Binder substitutions against a bacterial BMC domain-containing protein

The site on this bacterial BMC domain-containing protein posed a problem of mixed chemistry. Its helices and strands presented aliphatic side chains among acidic and basic ones, and covering such a surface risks cutting charged groups off from water. All structures and binding effects described here were predicted by computation, and none was measured at the bench.

Target sequence: MKAIGMIETKGLVGAIEAVDSMVKSANVEVLGLQQSGGGLVAVFVQGDVGAVKAAIDAGAASVKKVSEIVSVHIIARPSEETMKVLPAWDKPAKGK

Starting sequence of the 63-residue minibinder: SNIIPFPNGDEDFLEFTKNAIPEYKEKIKAAKKAGDKKKLKEAERDYQILLKIAERTKARMAQ

Folding the sequences together gives this model.
Amino acid sequence: MKAIGMIETKGLVGAIEAVDSMVKSANVEVLGLQQSGGGLVAVFVQGDVGAVKAAIDAGAASVKKVSEIVSVHIIARPSEETMKVLPAWDKPAKGK
Amino acid sequence: SNIIPFPNGDEDFLEFTKNAIPEYKEKIKAAKKAGDKKKLKEAERDYQILLKIAERTKARMAQ
């Protein structure tokens, strides 16, 4: 069962840094980024629970150097309903 | 809410990163026009970090 990890940052640059750090530091897959109102950006990753914990730790440490962390969350065993509302993302539409 | 898909790694990551660059150029321009030295320094730092991330990702993709 794959876990879900989330880091929410104040601003896009922090989220981008978080993604790069997380995937370099642990065996996790990026599900996507979600922009909220107020300039907050959330990054979601998936993987084994140990890998997700390692990724979150590394990502948070990296982000603190360039931005502010608003929240972090780990869902060790997401329900089927959670998976439906979180990252069932396809590639972005081309806008056409 | 606005969800930004990231399905296949570096290509979409680079595209997303590159699409943010013009936004930060505009932040620098606006801070200069306003004479806001604190915002200017912050925007310039964010812009440089963004460029480094994009360059890093491009180099990784070229392997």

Each mutant was made from the current lead, the best design up to that point, and compared with it.

L50→I, in the binder's second helix, was worth a look because it impaired predicted binding. The substitution moved a side-chain branch closer to the backbone. Neither design could be placed reliably on the target, so contacts could not explain the loss, and leucine stayed.

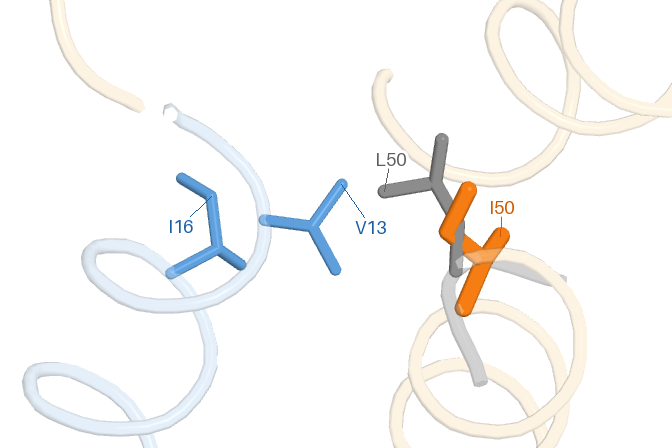
L50→I near target V13 and I16, with the old side chain in gray, the new one in orange and target residues in blue. Each close-up shows one of several predicted models, with close polar atoms joined by dashes; the text counts only contacts that most of the models share.

The predicted affinity of the F16→L mutant, set against the starting design, came out far ahead. The binder now had a well-defined pose, in which this first-helix leucine lay against target I16 and L33. The smaller, more flexible side chain probably fitted between the target's helix and strand better than a rigid ring. This mutant became the current lead.

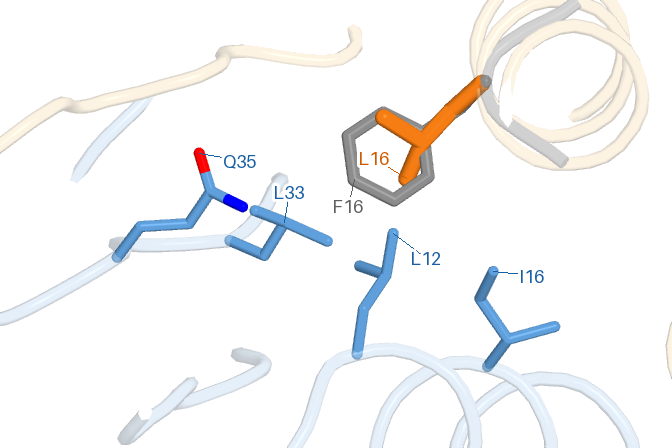
F16→L with target L12, I16, L33 and Q35.

Summed up briefly, the prediction for A20→E was far worse. The first-helix alanine had only grazed target L12, and with glutamate there was no reliable pose. A larger, charged group was probably hard to accommodate beside that leucine. Alanine was kept.

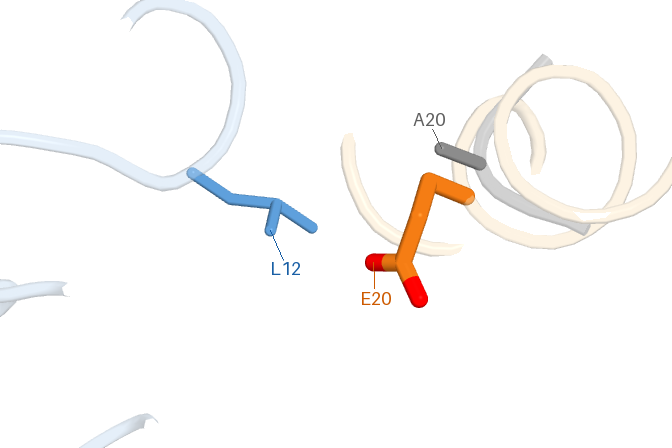
A20→E beside target L12.

The predicted affinity class for F6→Y with E11→Q was severely compromised. In the binder's loop, F6 had covered target V30, L31, G32 and L33. Tyrosine kept the backbone hydrogen bond to L31 but stopped packing against it, and binder P5 shifted from target A88 to W89. First-helix position 11 had no lasting contact in either form. The added hydroxyl was a plausible cause, though it was not tested alone. Both substitutions were dropped.

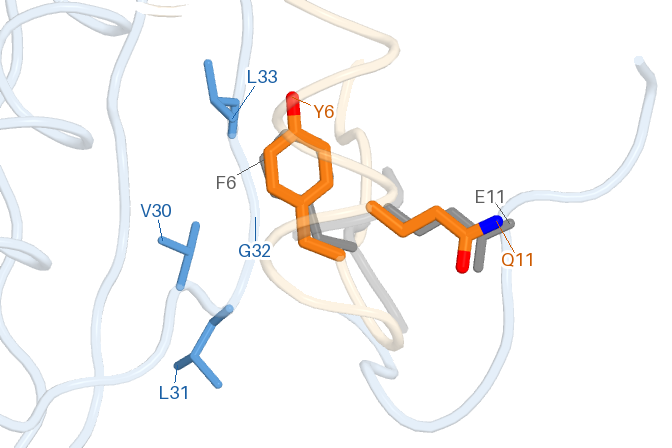
F6→Y and E11→Q with target V30, L31, G32 and L33.

Y24→L with R60→F merited a look because it greatly impaired modelled binding. In the first helix, leucine still met target V13, as tyrosine had. In the second, phenylalanine lost arginine's glancing contact with target D20 and V23. Among other shifts, binder I3 left target Q34 and binder I49 left target V13. Either substitution could have been responsible, and neither was kept.

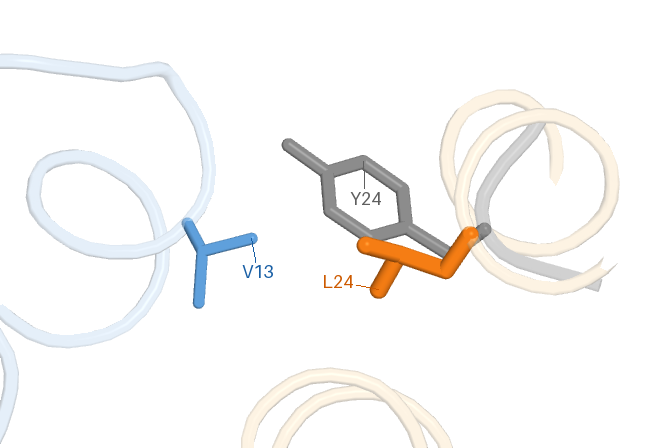
Y24→L beside target V13.

Against the current lead, the computed affinity of N8→G with F13→L came out far behind. Glycine removed the loop's faint contact with target K94. First-helix F13 had rested on target I16 and V19, whereas leucine met the charged D20, and binder F6 lost its backbone hydrogen bond to target L31. A looser loop, poorer hydrophobic packing or both may have unsettled the interface. The pair was discarded.

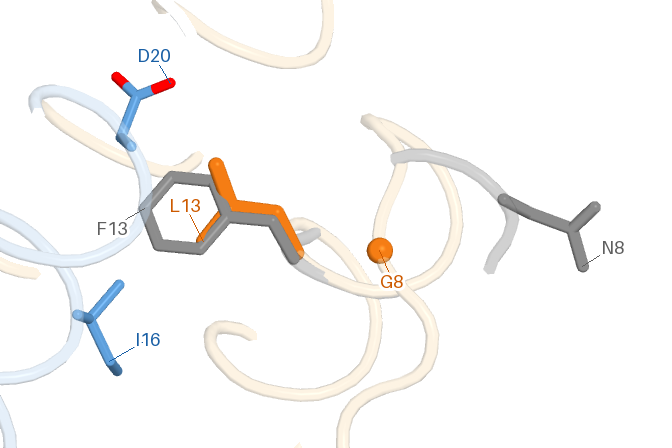
F13→L and N8→G with target I16 and D20, the old binder overlaid on the new pose.

In a word, the prediction for I53→V was better. The second-helix isoleucine had touched target I16, E17 and D20, while valine kept only I16 and D20. Binder K52 gained a salt bridge to target E17, and binder R56 stopped packing against D20. Removing one carbon may have eased crowding near the acidic groups while preserving hydrophobic contact. The substitution was carried forward.

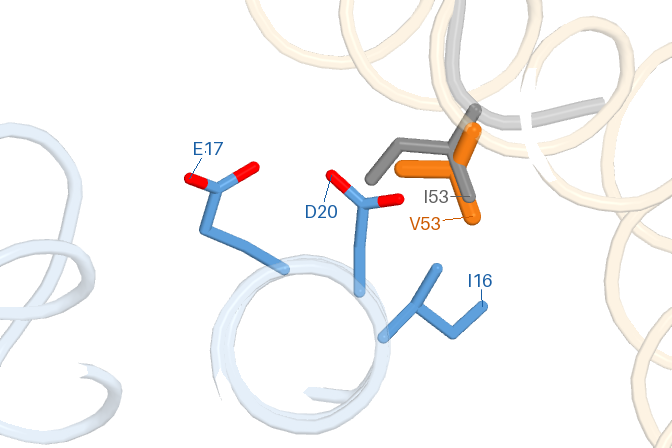
I53→V with target I16, E17 and D20.

For D10→E with D46→E, predicted affinity was classed as improved. Each substitution added a methylene without changing charge. In the first helix, E10 reached target V23, where aspartate had had no lasting partner. In the second, position 46 stayed against target V13. Binder R60 gained a salt bridge to target D20 as the bridge from binder K52 to target E17 disappeared. Longer reach may have helped, but the two effects could not be separated. Both entered the current lead.

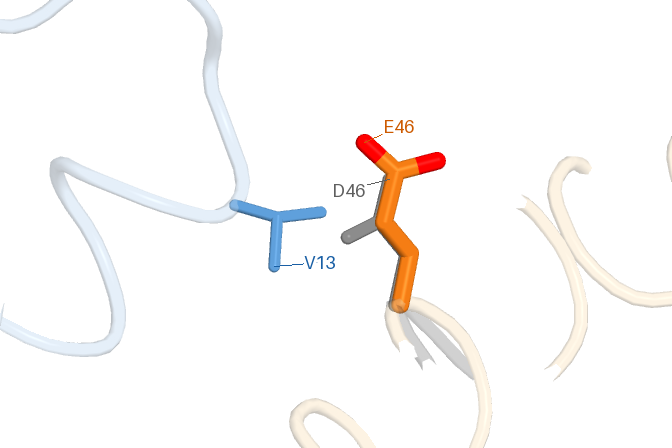
D46→E beside target V13.

F13→I deserved a look because it sharply weakened predicted binding. The ring had contacted target I16 and V19, while isoleucine met V19 and V23. Binder I3, I4 and F6 lost packing against target Q34, L33 and L31, respectively, although binder R56 gained a salt bridge to target E17. The ring's shape seemed to help seat the binder across both helix and strand, and it stayed.

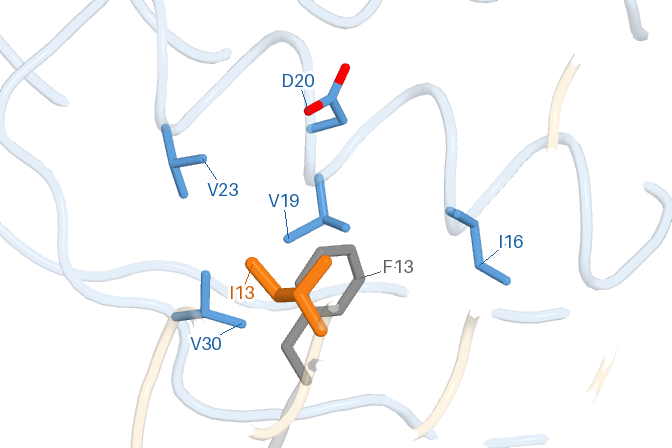
F13→I with target I16, V19, D20, V23 and V30.

The modelled affinity of E10→S with V53→P fell far behind that of the current lead. Serine gave up target V23 and merely brushed E29. Proline kept valine's contacts with target I16 and D20, but binder R60 lost its salt bridge to D20. Proline lacks the amide hydrogen that helical bonding needs, so helix distortion was as plausible a cause as serine's short reach. Neither was retained.

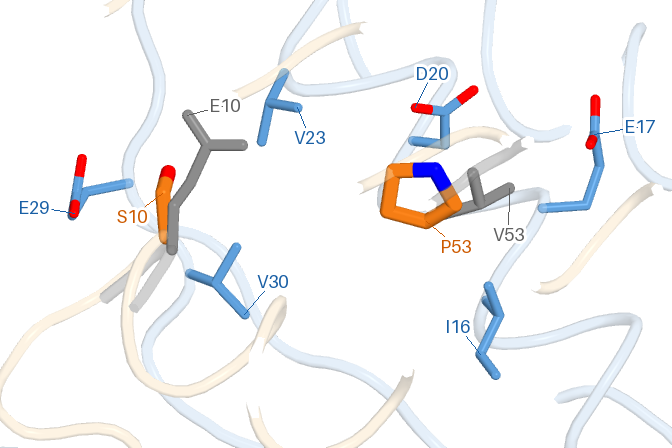
V53→P and E10→S with target I16, E17, D20, V23, E29 and V30.

The short verdict on G9→V was far worse predicted binding. The loop glycine had lightly touched target V30, and the mutant had no dependable pose. The loop may have needed a backbone conformation that favors glycine, or lacked room for a side chain. The current lead stood.

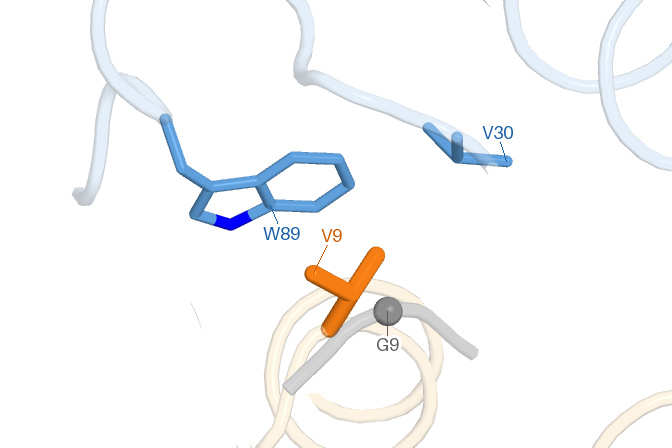
G9→V with target V30 and W89.

The computed affinity class for D12→Y was heavily compromised. The first-helix aspartate had made no persistent contact, while tyrosine reached target W89. However, binder N2 and F6 lost hydrogen bonds to target Q35 and L31, and binder I3 left target Q34. The new aromatic contact apparently came at the expense of those along the strand. Aspartate was kept.

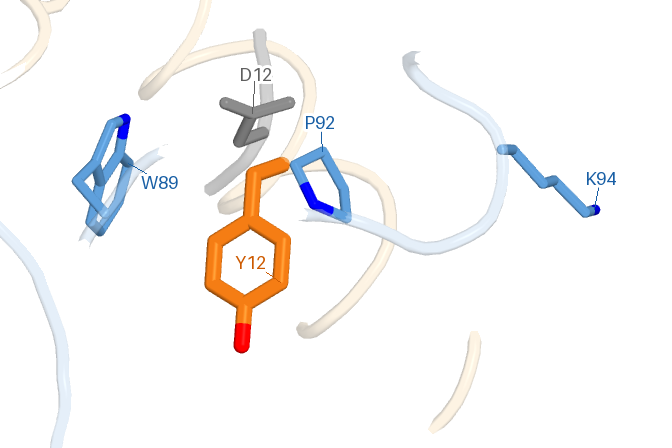
D12→Y with target W89, P92 and K94.

D12→M with V53→L was worth noting because it greatly impaired expected binding. Binder D12 had had no regular partner, and V53 had lain against target I16 and D20. The mutant could not be placed reliably, leaving no contacts to explain the result. Leucine may have crowded the interface, or aspartate may have stabilized the start of its own helix. Both substitutions were set aside.

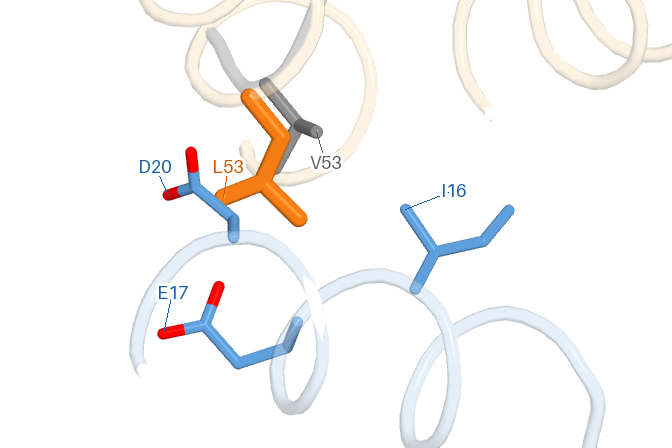
V53→L with target I16, E17 and D20, the mutant overlaid on the earlier design's pose.

The predicted affinity of V53→S, set against the current lead, came out behind. Serine only skimmed target I16 and D20, where valine had packed. An unfavorable approach between binder R56 and target K24 disappeared, but apparently this did not repay the lost hydrophobic contact. Valine stayed.

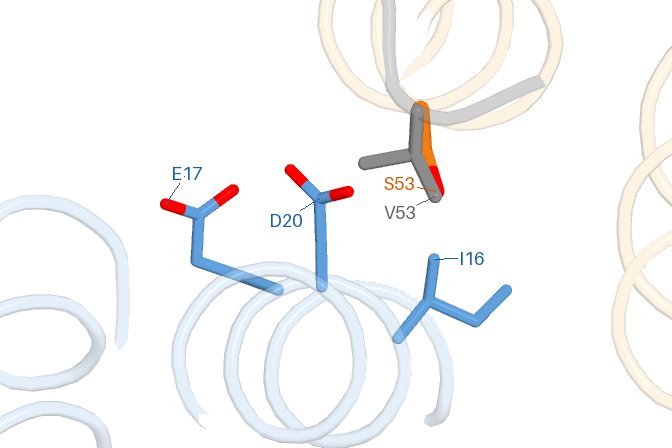
V53→S with target I16, E17 and D20.

In one word, the modelled effect of K18→L was neutral. Neither side chain at this first-helix position engaged the target consistently, which probably explained the tolerance. The salt bridge from binder K52 to target E17 returned without evident benefit. The current lead was unchanged.

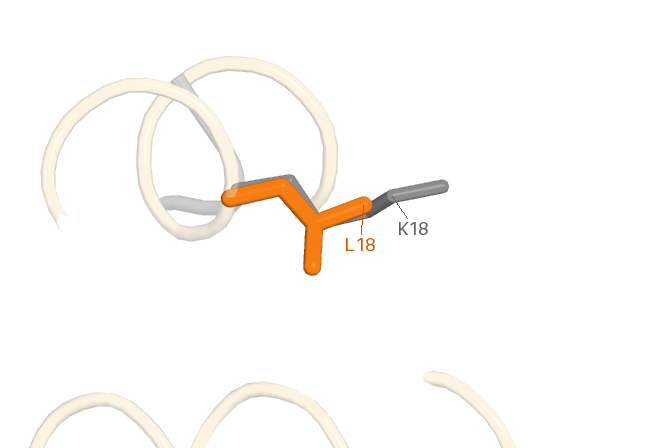
K18→L, with no target residue close enough to be drawn.

For G9→I, predicted affinity was classed as severely compromised. As with valine, replacing the glycine that brushed target V30 left no reliable pose. This again suggested a tight or conformationally restricted loop, though only β-branched replacements had been tried. Glycine was kept.

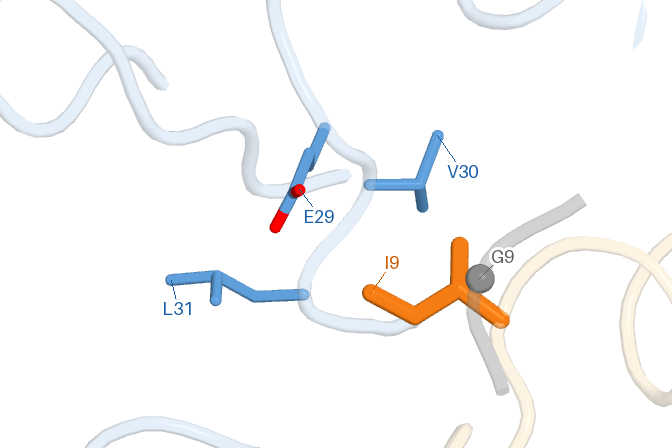
G9→I with target E29, V30 and L31.

The best design overall carried D10→E, F16→L, D46→E and I53→V. It had a confidently modelled interface and was predicted to bind far better than the starting design.

Final sequence: SNIIPFPNGEEDFLELTKNAIPEYKEKIKAAKKAGDKKKLKEAEREYQILLKVAERTKARMAQ

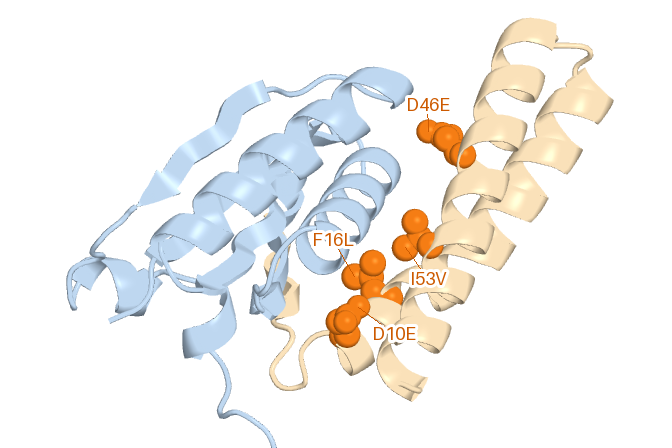
The whole final complex, with the target in pale blue, the binder in pale orange and side chains that differ from the start as orange spheres.

Overall, the predictions favored a binder that paired with the target's strand while covering the neighboring helix. Binder N2, I4 and F6 made backbone hydrogen bonds to target Q35, L33 and L31, with I3, I4 and the F6 ring packing alongside. Around target I16, the preferred binder side chains were aromatic at 13, leucine at 16 and 50, and a compact valine at 53. Binder Y24, E46, I49 and L50 surrounded target V13. Glutamates at binder positions 10 and 46 were favored as a pair, and binder R56 and R60 supplied positive charge for target D20.

The predictions argued against β-branched residues at binder position 9, tyrosine at 12, isoleucine at 13 or 50, phenylalanine at 16, glutamate at 20 and serine at 53. New contacts elsewhere did not rescue any mutant that lost part of its hold on the target's strand.